The target is the addiction module antidote protein, HigA family, from Hyphomicrobiales.

Target sequence: MNAETDISPAREADLNEISAQDVEDILADYRSADDVTPMHPGELYRIWVMERRNLKVVDVARIAGISREMLHRILRGDAPITARTALGLAEAANNEPEFWLRAQMIYDLWHERERRRAKSAACA

Starting minibinder sequence: MKLEKLSLKTRQKIALKAIKKFEKNGKLDSSTASTFESMVASKDDPEIVNKIFGSILLFAKYNR

The two are predicted to dock like this:
Amino acid sequence: MNAETDISPAREADLNEISAQDVEDILADYRSADDVTPMHPGELYRIWVMERRNLKVVDVARIAGISREMLHRILRGDAPITARTALGLAEAANNEPEFWLRAQMIYDLWHERERRRAKSAACA
Amino acid sequence: MKLEKLSLKTRQKIALKAIKKFEKNGKLDSSTASTFESMVASKDDPEIVNKIFGSILLFAKYNR
Repeated sequence: MNAETDISPAREADLNEISAQDVEDILADYRSADDVTPMHPGELYRIWVMERRNLKVVDVARIAGISREMLHRILRGDAPITARTALGLAEAANNEPEFWLRAQMIYDLWHERERRRAKSAACA
Repeated sequence: MKLEKLSLKTRQKIALKAIKKFEKNGKLDSSTASTFESMVASKDDPEIVNKIFGSILLFAKYNR
């Protein structure tokens, strides 16, 4: 069978000119959430707040009202962002705490769905 | 074709266009879209850009 939407060698050479249709074709490949894994909200915080603004752990922990150890755990993905820590982290980030809580919710739900999918496959 | 098969600059362009599409369609609010745009534009590591793209897709999927 011939694939109607196969990317030709010539199109690969022209990838610097990305059309709206090219974006739609790529998004169609990601239609299922199973093809993507969410970043932990701590890594998002590291990238957007710490690295982009060149902020130090000691300063962010002080503003957020959490220990440096707790902040390190969050940034590593070893501890969740809770409602309490989201308020402090958002104060340091100068954004809305709902962003961090939504990131945590997405992360937690994805991993729980994956855990359940794996268990169902073993029982079926 | 998966994003991971593309060059860094192409991954960034696709992610930025996807963010704009989701913002226009109401799947991302302006603050969230701006945050992801700055993340994508500031990273020189194609693996990190790919991970950010995954979070963008999931944020857009679950934005209610």

Every structure and binding outcome here comes from computation rather than experiment.

## Design 1: G54N

Binder G54, in helix 3, only grazes target V36. Is the G54N variant predicted to lose affinity?

No, predicted affinity is preserved. Asparagine rests against V36, but binder S55 loses its hydrogen bond to the backbone of target M39, so the effects may cancel. Only improvements are carried forward, and the starting design stays.

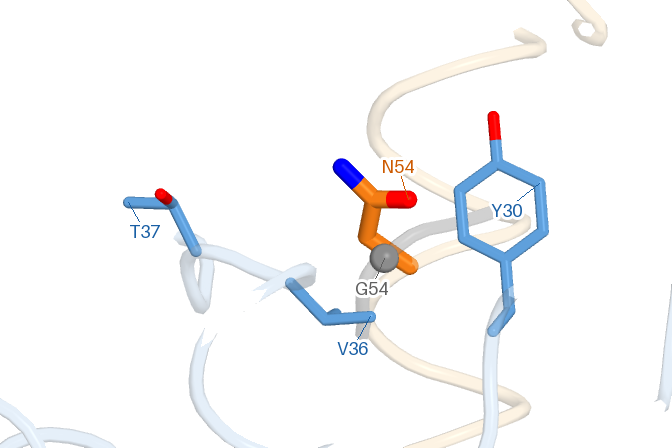
G54N beside target Y30, V36 and T37, with the old side chain gray, the new one orange and target residues blue. Here and below, any dashes link polar atoms that lie close in one sampled model; the text counts only contacts that most of the models share.

## Design 2: M1Q/T35D

The backbone of binder M1 hydrogen-bonds to target D29, while T35 in helix 2 lies against target W48 and F99. For modelled binding, is M1Q/T35D an upgrade or a downgrade?

Neither; it is a sideways move. D35 keeps both aromatic neighbors and adds a hydrogen bond to target N95. That gain may be offset, since Q1 finds no lasting partner and binder K21 and M39 lose some packing.

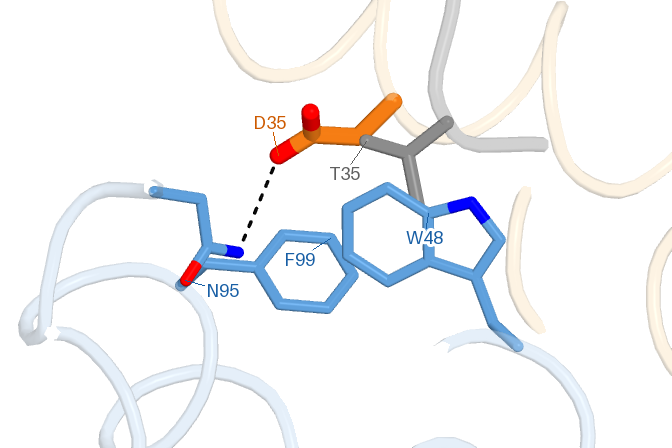
T35D with target W48, N95 and F99.

## Design 3: F36E

Binder F36, in helix 2, sits against target F99. Would you expect F36E to enhance affinity, reduce it or leave it alone?

It sharply reduces predicted affinity, and the binder can no longer be placed reliably. The likely cost is putting a charge where two nonpolar rings meet.

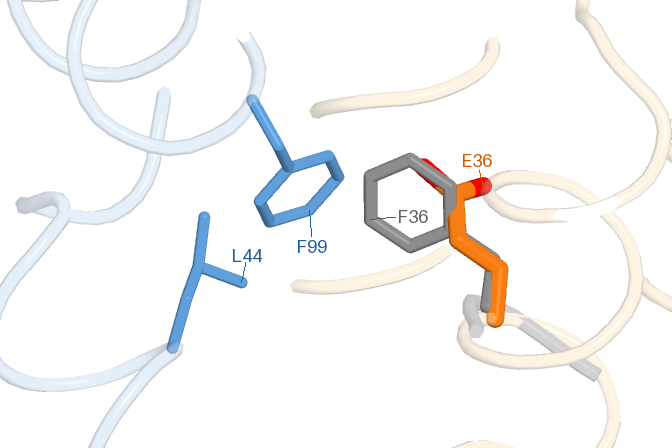
F36E laid onto the earlier design's pose, near target L44 and F99.

## Design 4: K51H/L58Q

In binder helix 3, K51 touches target M39, and L58 nestles among target A33, V36, P38 and I106. Is K51H/L58Q predicted to be a stronger binder?

No, it is modelled as weaker. H51 keeps its contact, while Q58 hydrogen-bonds to the backbone of target V36 but packs only against I106. Lost nonpolar packing at position 58 is the likelier cause, though neither change is tested alone.

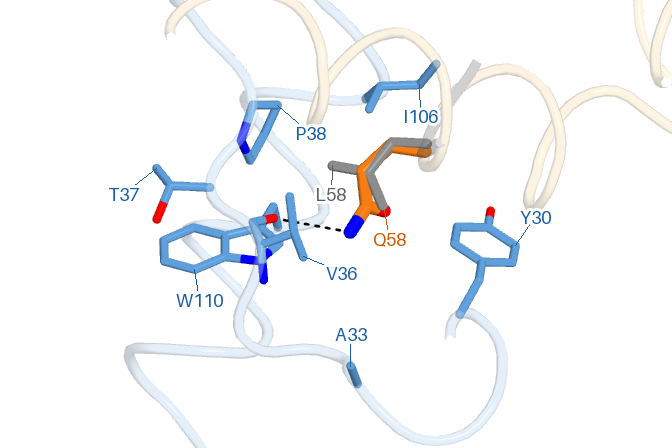
L58Q among target Y30, A33, V36, T37, P38, I106 and W110.

## Design 5: L3P

Binder L3, in the opening loop, meets target Y30 through both packing and a backbone hydrogen bond. Compared with the best design so far, does L3P improve predicted binding?

No, predicted binding is on a par. Proline gives up both contacts and the binder shifts. Binder N50 now reaches target Y30, and L57 replaces K21 against target L27, which may compensate.

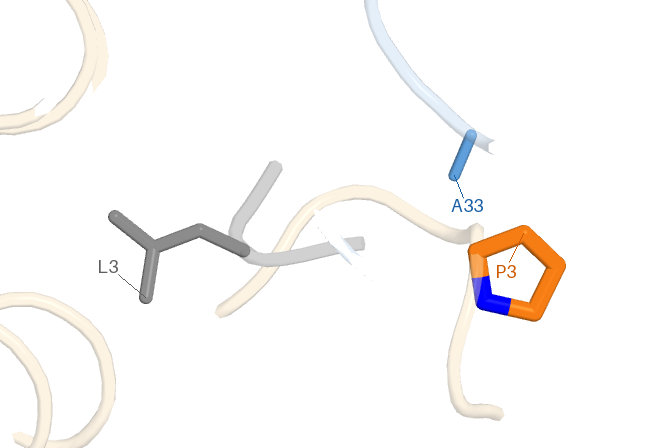
L3P near target A33, with the old binder laid onto the new pose.

## Design 6: N63R

Binder N63, in the closing loop, just brushes target R102. Does N63R lose modelled affinity?

No, modelled affinity holds. Arginine makes equally little contact, suggesting that this position contributes little.

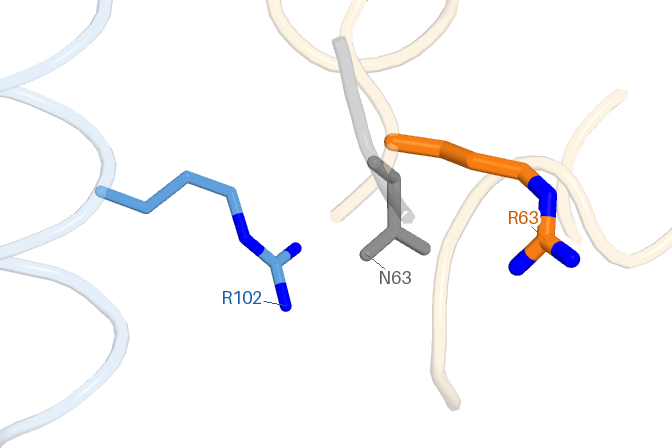
N63R beside target R102.

## Design 7: T35V/S38M

In binder helix 2, T35 leans on target W48 and F99, and S38 hydrogen-bonds to W48. Is T35V/S38M a predicted upgrade or downgrade?

It is neither. V35 keeps the same partners, and M38 trades the hydrogen bond for packing against target W48 and R52, apparently an even exchange.

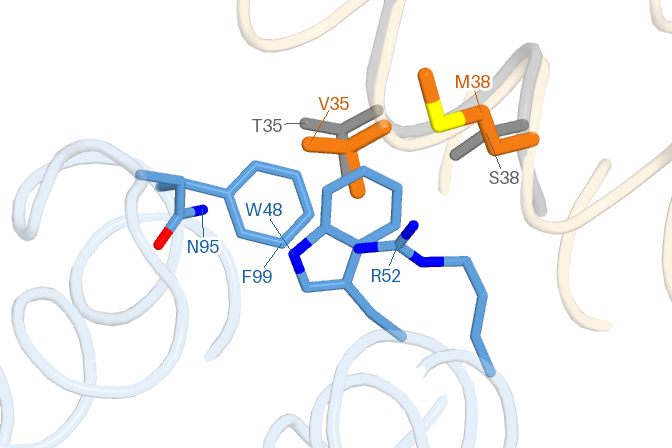
T35V/S38M with target W48, R52, N95 and F99.

## Design 8: S55F/F59L

In binder helix 3, S55 hydrogen-bonds to the backbone of target M39, and F59 fits among target F99, R102, A103 and I106. Would you class S55F/F59L as enhancing, reducing or neutral for predicted affinity?

It is strongly reducing. F55 reaches target L44 and A103 but cannot make serine's hydrogen bond, and L59 retains only I106. The binder shifts, gaining a contact with target R31 while losing packing on L27 and a hydrogen bond to W48. Added bulk at 55, the missing ring at 59, or both may unseat the helix.

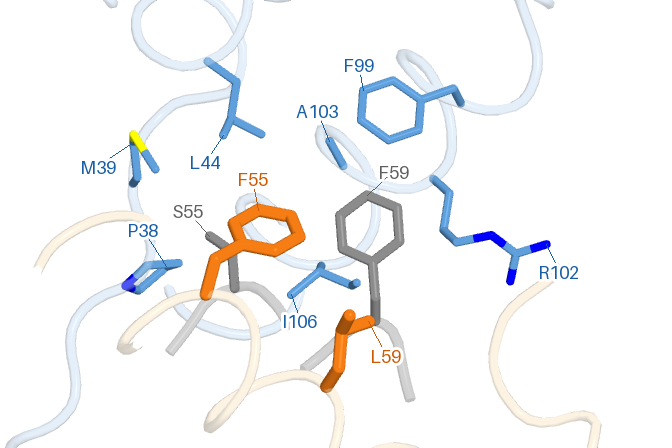
S55F/F59L among target P38, M39, L44, F99, R102, A103 and I106.

## Design 9: K2E

Binder K2, in the opening loop, touches target Y30 and forms a salt bridge with target D35. Is the K2E variant expected to bind more strongly?

No, it is predicted to bind about as well. Glutamate holds no lasting contact, so the original salt bridge is probably worth little, as is common near a flexible chain end.

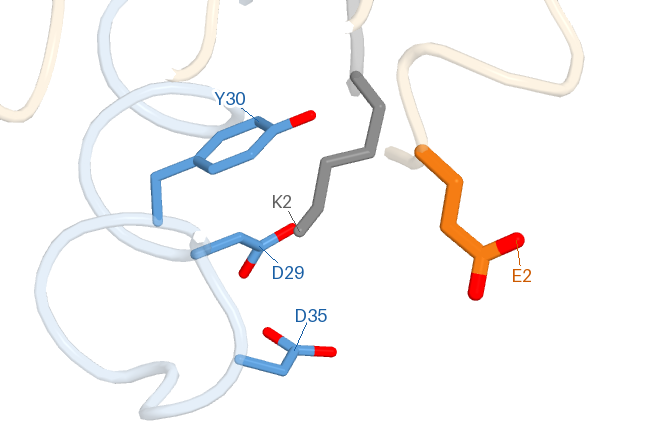
K2E near target D29, Y30 and D35.

## Design 10: K13E

Binder K13, in helix 1, rests on target I18. Against the best design so far, does K13E improve computed binding?

Yes, computed binding improves, and K13E is carried forward. Glutamate rests on I18 just as lysine does, so the contacts do not explain the gain.

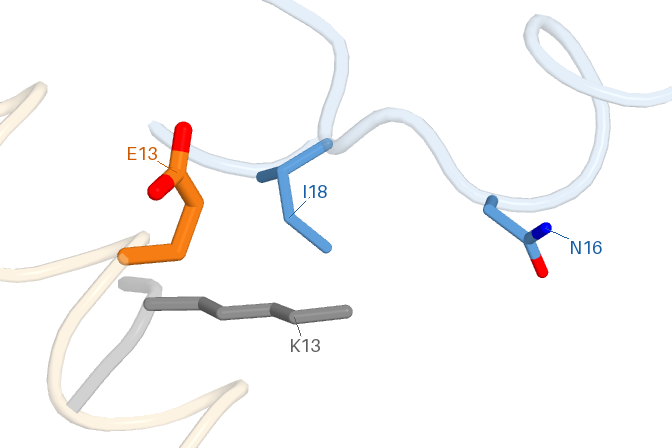
K13E with target N16 and I18.

## Design 11: L6Y

Binder L6, in the opening loop, scarcely reaches target I26. Is L6Y predicted to lose affinity?

No, it gains predicted affinity and joins K13E in the best design so far. Tyrosine packs against I26, and the loop adds contacts with target D29 and Y30, suggesting that the larger ring helps seat it. Elsewhere, binder M39 picks up target I47, while binder K17 and F53 each lose a contact.

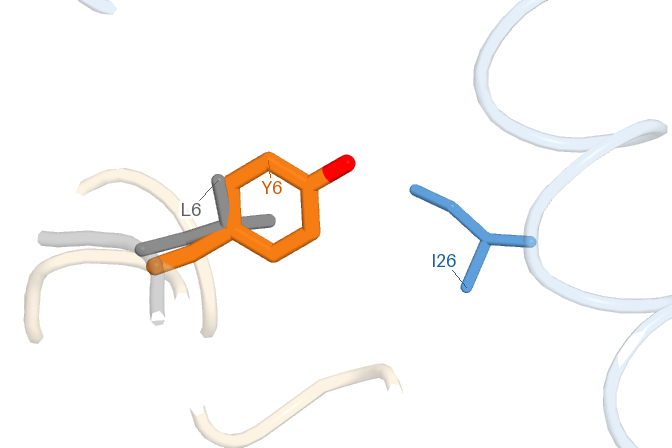
L6Y beside target I26.

## Design 12: L3N/M39K

The backbone of binder L3 hydrogen-bonds to target Y30, and binder M39 in helix 2 lies among target L44, I47, W48 and F99. For predicted binding, is L3N/M39K an upgrade or a downgrade?

It is a large downgrade, with no dependable bound arrangement. The changes are not separated, but position 3 tolerates even proline, so suspicion falls on burying lysine's charge in a hydrophobic patch.

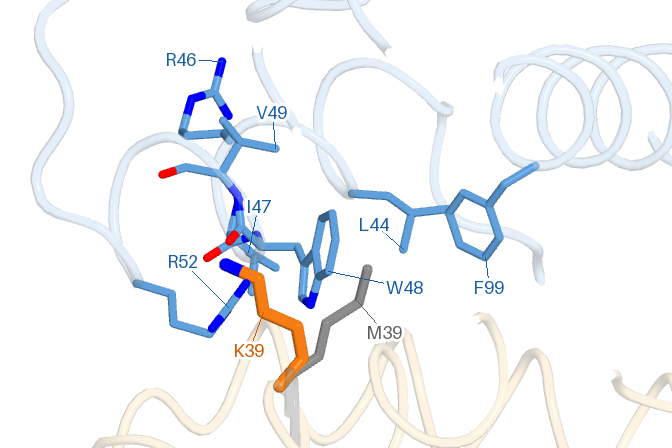
M39K laid onto the earlier design's pose, among target L44, R46, I47, W48, V49, R52 and F99.

## Design 13: F53E

Binder F53, in helix 3, presses against target Y30. Should F53E be expected to raise, lower or preserve affinity?

It greatly lowers predicted affinity. Glutamate hydrogen-bonds to Y30, but binder L3 loses its own bond there, and binder Y6 and E13 lose their packing. New contacts with target I26 and R102 do not make up for this. A polar bond seems a poor substitute for ring packing here.

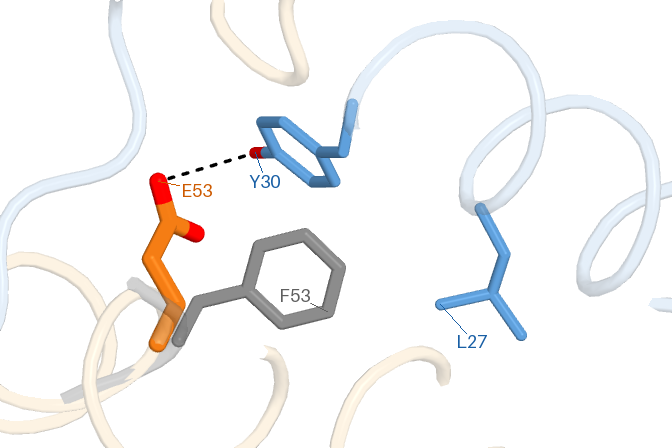
F53E with target L27 and Y30.

## Design 14: K24E

Binder K24, in helix 1, has no consistent partner on the target. Is K24E modelled as a stronger binder?

No, it is expected to bind about as well. Glutamate also stays out of contact, which probably makes the charge reversal unimportant.

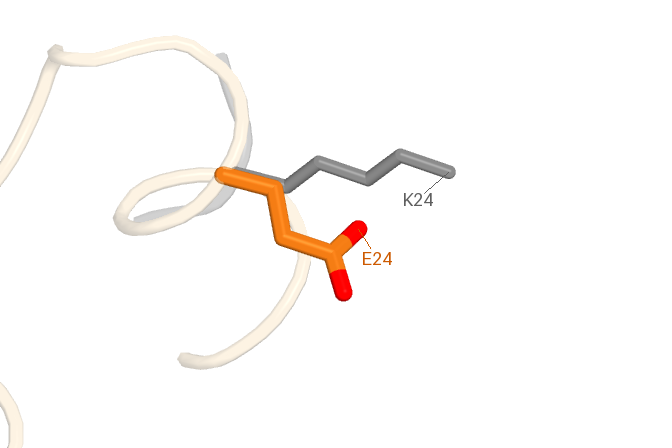
K24E, with no target residue close enough to draw.

## Design 15: K17L

Binder K17, in helix 1, hydrogen-bonds to the backbone of target I18 and touches target V23. Does K17L improve predicted binding over the best design so far?

No, the two are on a par. Leucine packs against both I18 and V23, perhaps making up for lysine's hydrogen bond and another lost between the backbone of binder T35 and target W48.

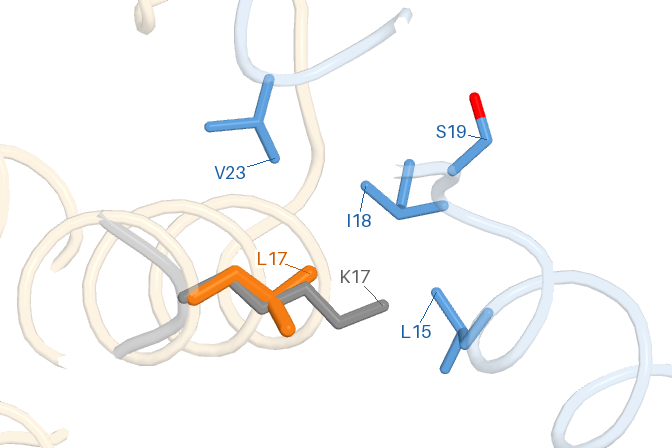
K17L near target L15, I18, S19 and V23.

## Design 16: T10D/Y62Q

Binder T10, in helix 1, touches target I18. Binder Y62, in the closing loop, lies against target I106 and R113 and hydrogen-bonds to the latter. Does T10D/Y62Q lose computed affinity?

No, computed affinity is preserved. D10 keeps I18, and Q62 keeps I106 while exchanging R113 for target R102. Binder T35 loses its backbone bond to target W48, but the remaining packing appears sufficient.

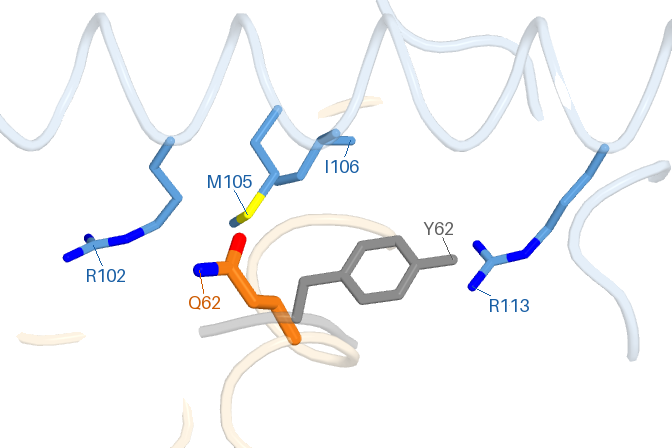
Y62Q with target R102, M105, I106 and R113.

## Design 17: L3I/L57W

Target Y30 hydrogen-bonds to the backbone of binder L3 and touches binder L57 in helix 3. Is L3I/L57W a step up or down in predicted binding?

It is a step sideways. Both new side chains lie against Y30, and W57 also spreads onto target R31, D34 and V36. Binder F53 gains a contact, but S55, L58 and Y62 each lose one, so the larger ring may mostly redistribute the interface.

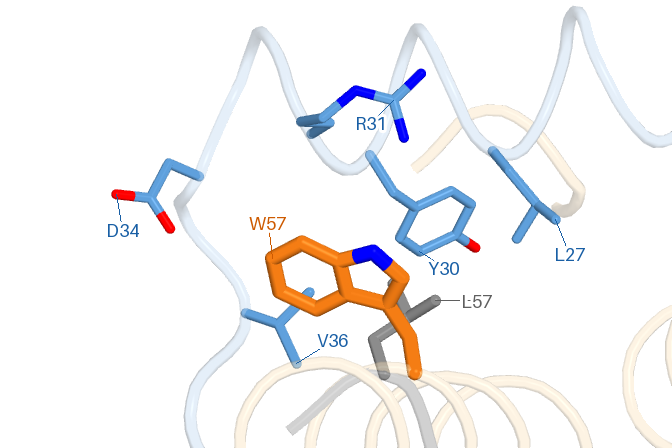
L57W among target L27, Y30, R31, D34 and V36.

## Design 18: S38D/K43E

Binder S38, in helix 2, now only skims target W48 and R52. Binder K43, in the following loop, touches target I47 and forms a salt bridge with target E51. Is S38D/K43E predicted to be affinity-enhancing, affinity-reducing or neutral?

It enhances predicted affinity, and both changes are kept. D38 packs against target W48 and hydrogen-bonds to it, while binder E43 and its neighbor D44 both form salt bridges with target R52. This acidic cluster plausibly suits the arginine well enough to outweigh contacts lost by binder T35, M39 and L58, though neither change can be credited alone.

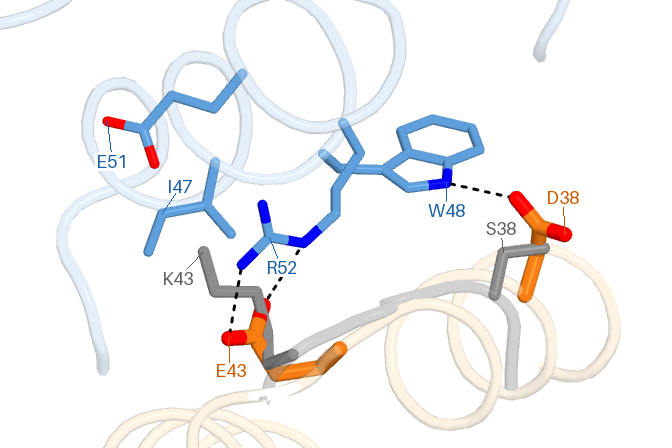
S38D/K43E with target I47, W48, E51 and R52.

## What this target wants

The best design overall is L6Y/K13E/S38D/K43E, with a confidently modelled interface and far better predicted binding than the start.

Final sequence: MKLEKYSLKTRQEIALKAIKKFEKNGKLDSSTASTFEDMVASEDDPEIVNKIFGSILLFAKYNR

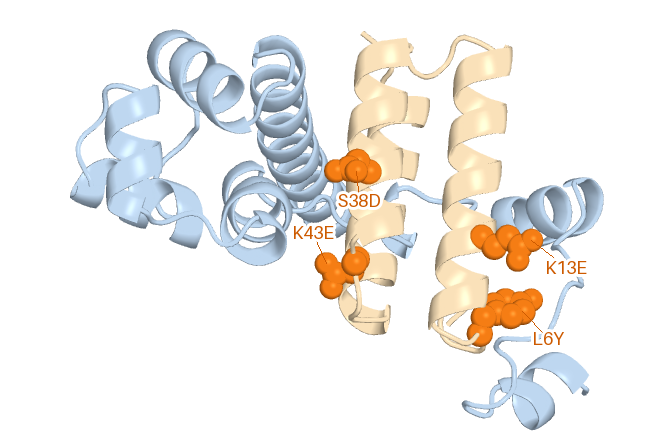
The final complex, with the target pale blue, the binder pale orange and the side chains of L6Y/K13E/S38D/K43E as orange spheres.

The predictions favor a hydrophobic core on the binder: F36 against target F99, M39 against target L44 and W48, F53 against target Y30, L58 against target V36, P38 and I106, and F59 between target F99 and I106, with a small serine at 55. The evidence is most direct for F36 and F53, since the others are changed only in pairs.

Around that core, they favor tyrosine at binder position 6 to reach target I26, acidic side chains at 38 and 43 facing target W48 and R52, and glutamate at 13 for reasons that remain unclear. The outermost residues and positions 10, 17, 24, 35, 54, 57 and 62 accept some changes without benefit.

The predictions argue against charged or polar side chains in place of the hydrophobic core, even when they offer a new hydrogen bond, and against enlarging position 55 while shrinking 59.